The target is excinuclease ABC subunit C from Rhodobacter-unrelated Rhodohalobacter, possibly a single domain of it: MKYYLYILQSKVKETYYVGMSNDPDRRLHFHNTDNRKAHTSRYRPWKIAYSHPLESKKEAIAAESKVKSWKSKKMIRLLIEDVINIEDYL

The starting design is a 64-residue minibinder: MSEETKEILKKIIEKYKKYTKKGDLQKFFNSAINLMIDLNDDDYYELKDITDELIYDYKEKQKQ

Folding the sequences together gives this model.
């Protein structure tokens, strides 16, 4: 089973959601349609801006943790634009 | 939500309180992941969403 580091980008504000999943499209649909009032519902609609396959759940979790540790929209933009490769930071 | 998953959620909330007192969101995130990593995928994603919401709420509180 493949797991992905994925990044959602809001279409209404420059904000990102970083996650990992075996099915990023299913998670996108959830964040655009869930009826809970989470912070992700405030910035709908979302789109997948980045998706990178990884070999294991553990590796995808590590990738998510690394990206979150940057606390940097600039670094996220560099990932989205394929200027940097997440695997170089794992 | 299963009883096992509810017990793990209680532990995640305890870790949140512990690590936000220290200001260490990264340790909170890693601790929460270790608690839920072996759950089936649906329960994992449910707790992961709650964990991400807790992190978001902490960050918003810091901006005030």
């Amino acid at each position: 089973m493949k797991y992905y580091l994925y990044i959602l980008q809001s279409k209404v504000k420059e904000t990102y959601y970083v996650g990992m999943s075996n099915d990023p499209d299913r998670r996108l649909h959830f964040h655009n349609t869930d009826n809970r009032k989470a912070h992700t519902s405030r910035y709908r609609p979302w789109k997948i801006a980045y998706s990178h396959p990884l070999e294991s759940k553990k590796e995808a979790i590590a990738a998510e943790s690394k990206v979150k540790s940057w606390k940097s929209k600039k670094m996220i933009r560099l990932l989205i634009e394929d200027v940097i490769n997440i695997e170089d930071y794992l | 939500m299963s009883e096992e998953t509810k017990e793990i959620l209680k532990k995640i909330i305890e870790k949140y309180k512990k690590y936000t007192k220290k200001g260490d969101l990264q340790k909170f995130f890693n601790s929460a992941i270790n608690l839920m990593i072996d759950l089936n995928d649906d329960d994992y994603y449910e707790l992961k969403d709650i964990t991400d919401e807790l992190i978001y709420d902490y960050k918003e509180k810091q901006k005030q």

The site combines the target's strand residues Tyr17, Met20 and Ser21, helical stretches from Arg26 to His31 and from Lys57 to Lys68, and loops bearing Asp34, His39 and Lys71. The starting design has no reliable placement on the target. It serves as the first baseline, the best design so far, from which each variant is made. All structures and effects described here are computed rather than measured, and real binding may differ.

## Variant 1: positions 41 and 45

For the D41S/Y45K variant, predicted affinity falls relative to the baseline. The binder's third helix loses a carboxylate and an aromatic ring, but neither design docks convincingly, so contacts cannot explain the decline. Both mutations are dropped.

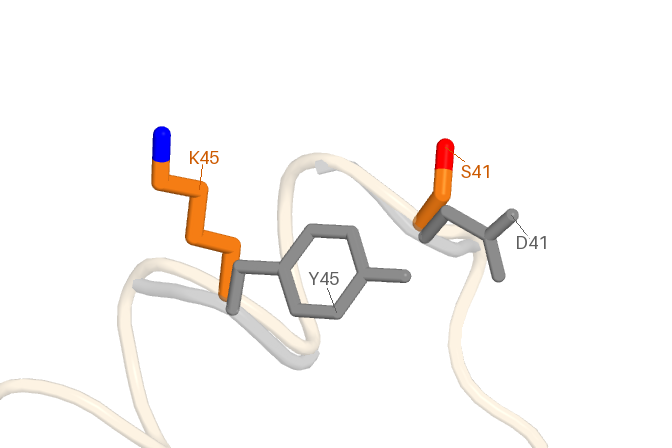
D41S/Y45K, with the old binder laid onto the new pose, old side chains gray and new ones orange; target residues, blue elsewhere, are too distant to draw. Only one of the repeated predictions is pictured each time, with dashes for its possible hydrogen bonds; some don't hold up in repeat predictions, and the text doesn't count them.

## Variant 2: positions 26, 29 and 48

Owing to Q26E/F29R/K48R, the modelled complex strengthens greatly, and this variant becomes the baseline. A defined pose emerges. Arg48, on the binder's third helix, forms a salt bridge with target Glu64 and a hydrogen bond to the backbone of target Met20, despite lying near target Arg27. On the binder's second helix, Glu26 makes no lasting contact, and Arg29 approaches the similarly charged target Lys68. The guanidinium group at 48 may help settle the pose, but the three effects cannot be separated.

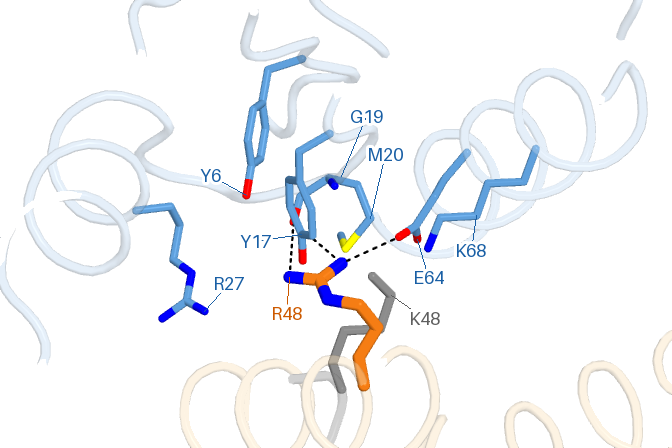
K48R among target residues including Met20, Arg27 and Glu64.

## Variant 3: position 41

The D41V variant is predicted to underperform the baseline by a wide margin. Binder Asp41, on the third helix, rests against target Tyr3, hydrogen-bonds to it and pairs with target Lys57. Valine offers neither charge nor side-chain hydrogen bonding, which probably explains why the pose becomes uncertain. Aspartate stays.

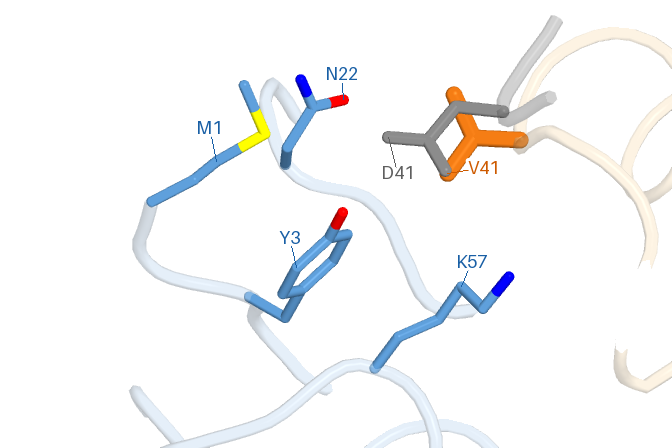
D41V beside target Met1, Tyr3, Asn22 and Lys57.

## Variant 4: positions 39 and 56

For L39K/Y56R, computed affinity drops, and the baseline stands. Binder loop position 39 keeps its hydrogen bond to target Lys57, as is reasonable for a backbone interaction. On the third helix, Arg56 lies against target His39 as tyrosine does, but lacks the hydrogen bond to target Arg42. Binder Glu53 also loses its bond to target His39. These losses may explain the result, although Lys39 could contribute.

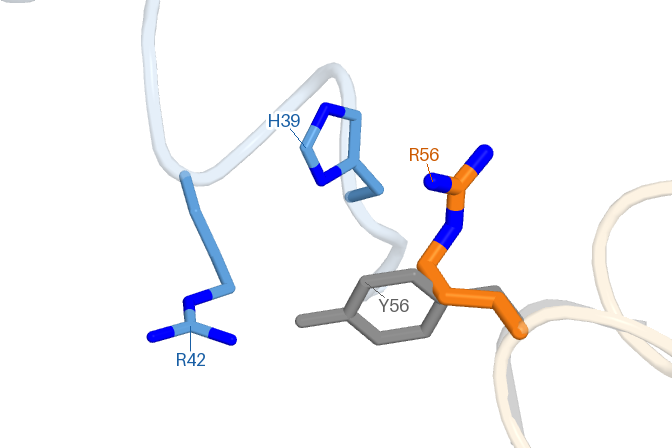
Y56R beside target His39 and Arg42.

## Variant 5: position 41

With D41S alone, the predicted complex weakens sharply, and the mutation is discarded. Serine can hydrogen-bond, yet no dependable pose remains. Since both serine and valine fail, the contacts with target Tyr3 and Lys57 appear to need the charge or reach of aspartate.

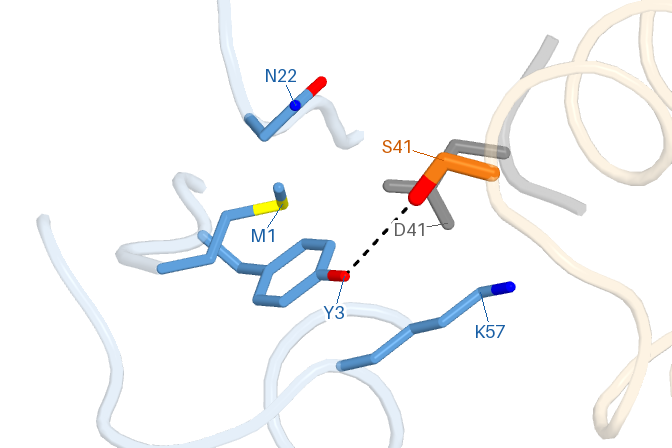
D41S beside target Met1, Tyr3, Asn22 and Lys57.

## Variant 6: position 3

The E3K variant is predicted to outperform the baseline and replaces it. Neither glutamate nor lysine at this position in the binder's first helix touches the target consistently, so the contacts leave the gain unexplained.

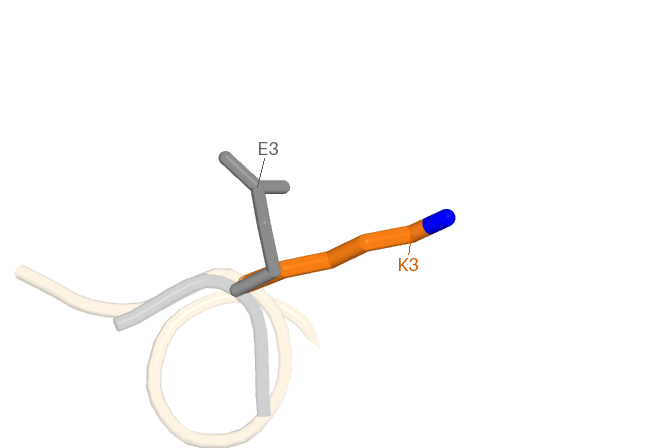
E3K, with no target residue near enough to draw.

## Variant 7: position 44

For the Y44Q variant, expected affinity falls steeply. Binder Tyr44, on the third helix, nestles against target Met20, Lys57 and Ile61, whereas glutamine only grazes the latter two. Binder Ile33 and Ile37 also lose their packing against target Ile61, and Ile37 leaves target Lys58. New contacts from binder Arg48 and Asp52 do not compensate. The broad ring seems to support a nonpolar cluster spanning two binder helices, and it is retained.

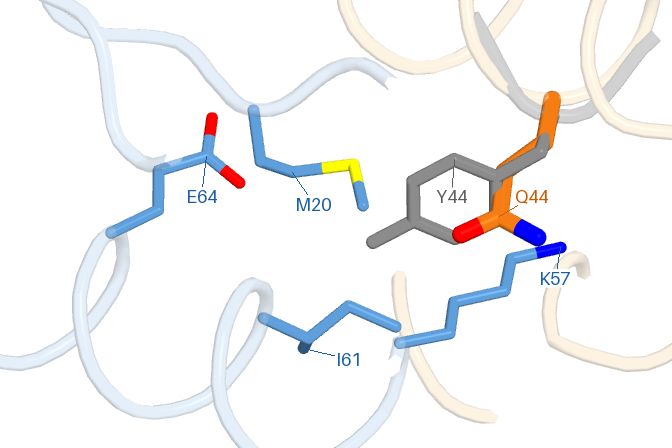
Y44Q with target Met20, Lys57, Ile61 and Glu64.

## Variant 8: positions 46 and 59

Owing to E46I/K59E, the modelled complex strengthens, and both third-helix mutations enter the baseline. Binder Glu59 forms a salt bridge with target Lys71, where lysine has no regular partner. Position 46 gives up only a glancing contact with target Arg36. The new ion pair is a plausible cause, though it is not tested alone, and the gain comes despite binder Arg48 now lying near target Lys68.

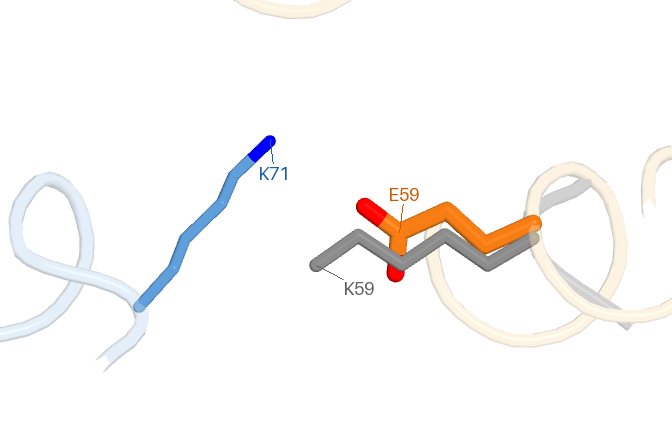
K59E beside target Lys71.

## Variant 9: positions 3, 7 and 48

The set K3E/E7K/R48E is predicted to underperform the baseline and is not kept. Binder Glu48 pairs with target Lys68, but it loses the bond to the target's Met20 backbone and faces the like charge of target Glu64, arginine's salt-bridge partner. First-helix positions 3 and 7 remain out of steady contact. Because K3E undoes an earlier gain, the decline cannot be assigned to position 48 alone.

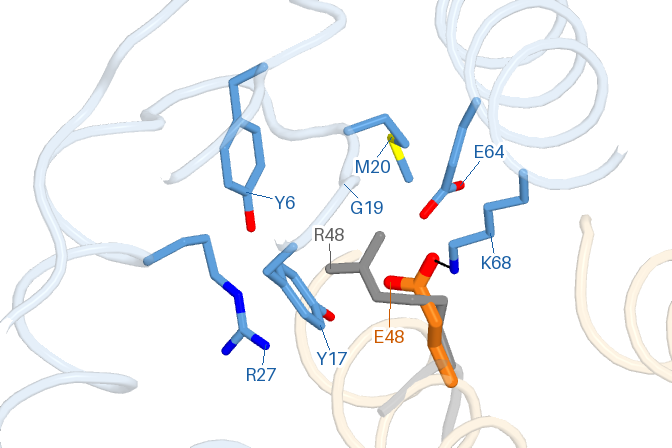
R48E among target residues including Met20, Glu64 and Lys68.

## Variant 10: position 48

For the R48A variant, predicted affinity stays about level, and the baseline keeps arginine. Alanine gives up the contacts with target Met20 and Glu64, but also removes a positive charge from beside target Arg27 and Lys68. Meanwhile, binder Tyr44 gains a hydrogen bond to target Glu64. Reduced repulsion and this replacement bond may offset the lost salt bridge: a well-connected residue can still be dispensable.

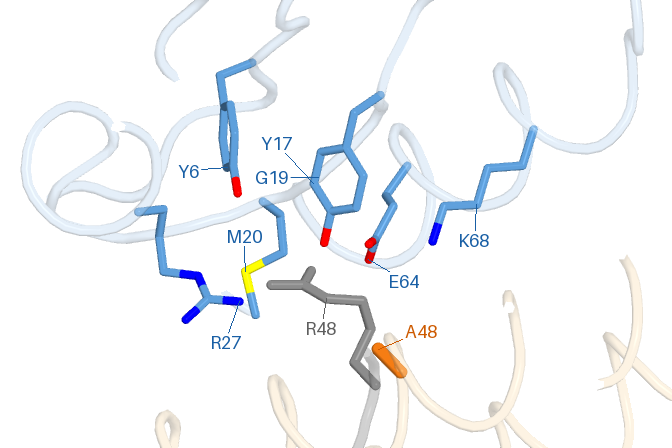
R48A among target residues including Met20, Arg27, Glu64 and Lys68.

## Variant 11: position 47

Owing to L47F, the computed complex weakens, so leucine stays. Neither side chain at this third-helix position engages the target steadily. The larger ring might disturb the binder's own packing, but the interface contacts give no explanation.

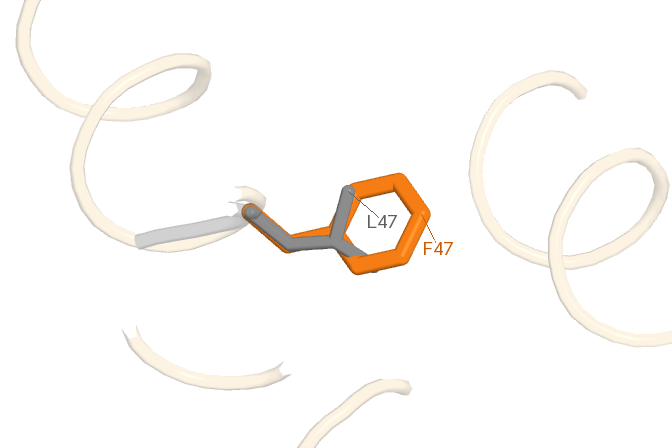
L47F, with no target residue close enough to show.

## Variant 12: position 24

The D24S variant is predicted to roughly match the baseline and is not adopted. This binder loop position has no persistent target contact in either form, consistent with its tolerance of the change.

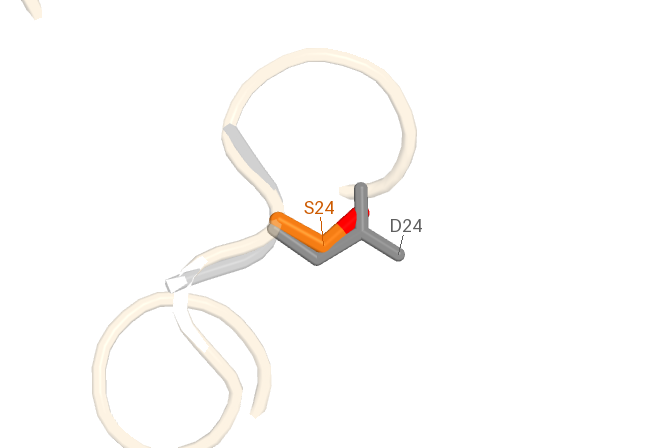
D24S, with no target residue within drawing range.

## Variant 13: positions 29 and 52

For R29H/D52A, modelled affinity falls far below the baseline, which is unchanged. Binder His29 settles against target Lys68, replacing arginine's like-charge approach. On the third helix, however, Ala52 abolishes aspartate's salt bridge to that same lysine. Losing this pair may outweigh any relief from removing an acid near target Glu64, although the mutations are not separated. Binder Ile33 also slips away from target Ile61.

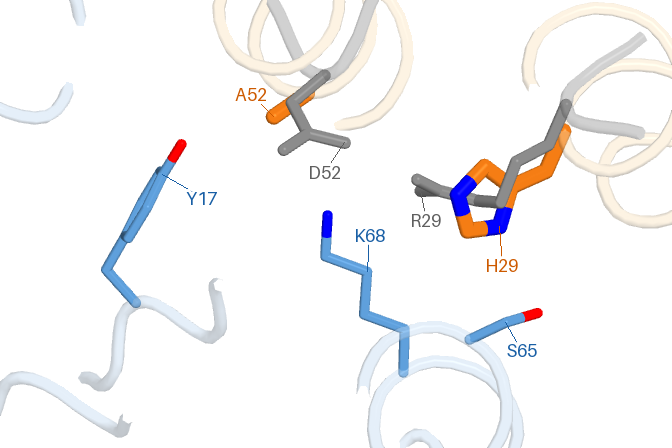
R29H/D52A with target Tyr17, Ser65 and Lys68.

## Variant 14: positions 29 and 49

With R29E/D49R, the predicted complex strengthens, giving a new baseline. Binder Glu29 merely brushes target Ser65, but its position no longer holds a positive charge near target Lys68. On the third helix, Asp49 hydrogen-bonds to target Tyr17 and pairs with target Arg27; arginine instead lies against that tyrosine and pairs with target Asp34.

The pose shifts, and binder Asp41 leaves target Tyr3 and Lys57 for target Ser21 and Asn22. The gain may reflect either mutation or the new seating as a whole.

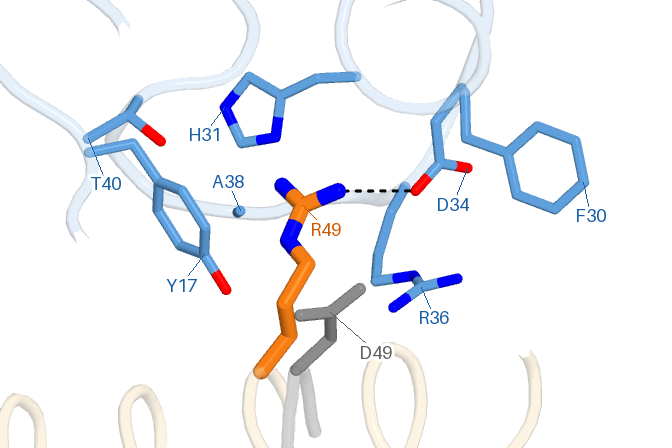
D49R among target residues including Tyr17, Phe30 and Asp34.

## Variant 15: positions 33 and 49

The set I33L/R49D is predicted to fall far short of the baseline and is discarded. On the binder's second helix, Leu33 keeps only a faint contact with target Ser65, losing that with Ile61. Binder Asp49 bonds to target Tyr17 and forms salt bridges with target Arg27 and Arg36. Yet the pose shifts again: binder Asp41 returns to its earlier partners, and binder Ile37 loses its hold on target Lys57 and Lys58. This suggests that position 49 steers the pose, though leucine may share in the loss.

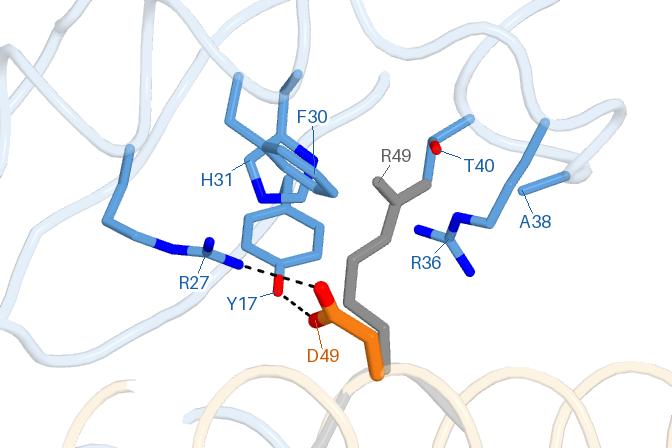
R49D among target residues including Tyr17, Arg27 and Arg36.

## Variant 16: positions 39, 48 and 56

For L39N/R48K/Y56S, expected affinity drops sharply, and the baseline is kept. There, binder Leu39 makes a backbone hydrogen bond to target Lys57, Arg48 engages target Glu64 and Ser65, and Tyr56 rests on target His39. The variant cannot be placed reliably. Since position 48 tolerates alanine in an earlier pose, the other two mutations are reasonable suspects, but none is isolated.

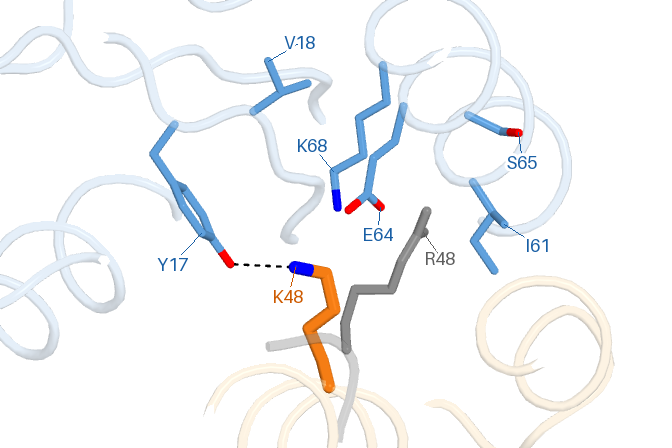
R48K among target residues including Glu64, Ser65 and Lys68.

## The resulting design

The best design overall is variant 14, which carries E3K/Q26E/F29E/E46I/K48R/D49R/K59E and is predicted to bind far better than the start, through a confidently modelled interface: MSKETKEILKKIIEKYKKYTKKGDLEKFENSAINLMIDLNDDDYYILRRITDELIYDYEEKQKQ

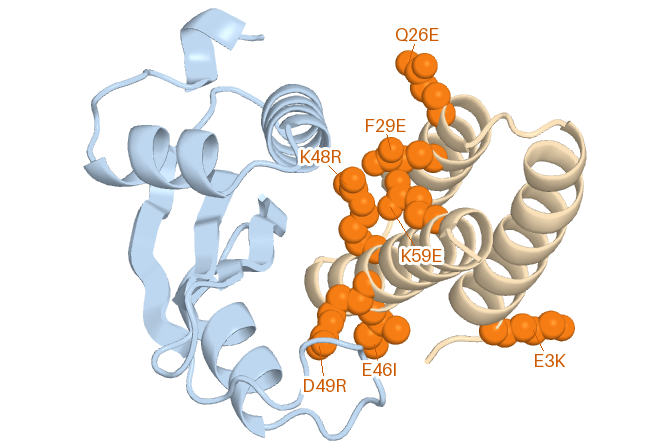
The whole final complex, with the target pale blue, the binder pale orange and side chains that differ from the start as orange spheres.

The predictions favor an interface carried by the binder's third helix, with acids facing the target's basic residues. Binder Asp41 pairs with target Arg27, Asp42 with Arg26 and Arg27, Asp52 with Lys68, and Glu59 with Lys71. Charge matching is local, however, since binder Arg49 meets the target's acidic Asp34.

Aromatic side chains supply much of the packing: binder Tyr44 against target Met20 and Ile61, Tyr45 against target Tyr17 and Phe30, and Tyr56 against target His39. Binder Ile37 adds nonpolar contact and, with Leu39, backbone bonds to target Lys57.

The predictions argue most clearly against a neutral residue in place of binder Asp41, loss of the ring at 44 and phenylalanine at 47. Combined mutations also suggest preserving Tyr45, Arg49, Asp52 and Tyr56, and avoiding extra salt bridges that come at the cost of the overall pose.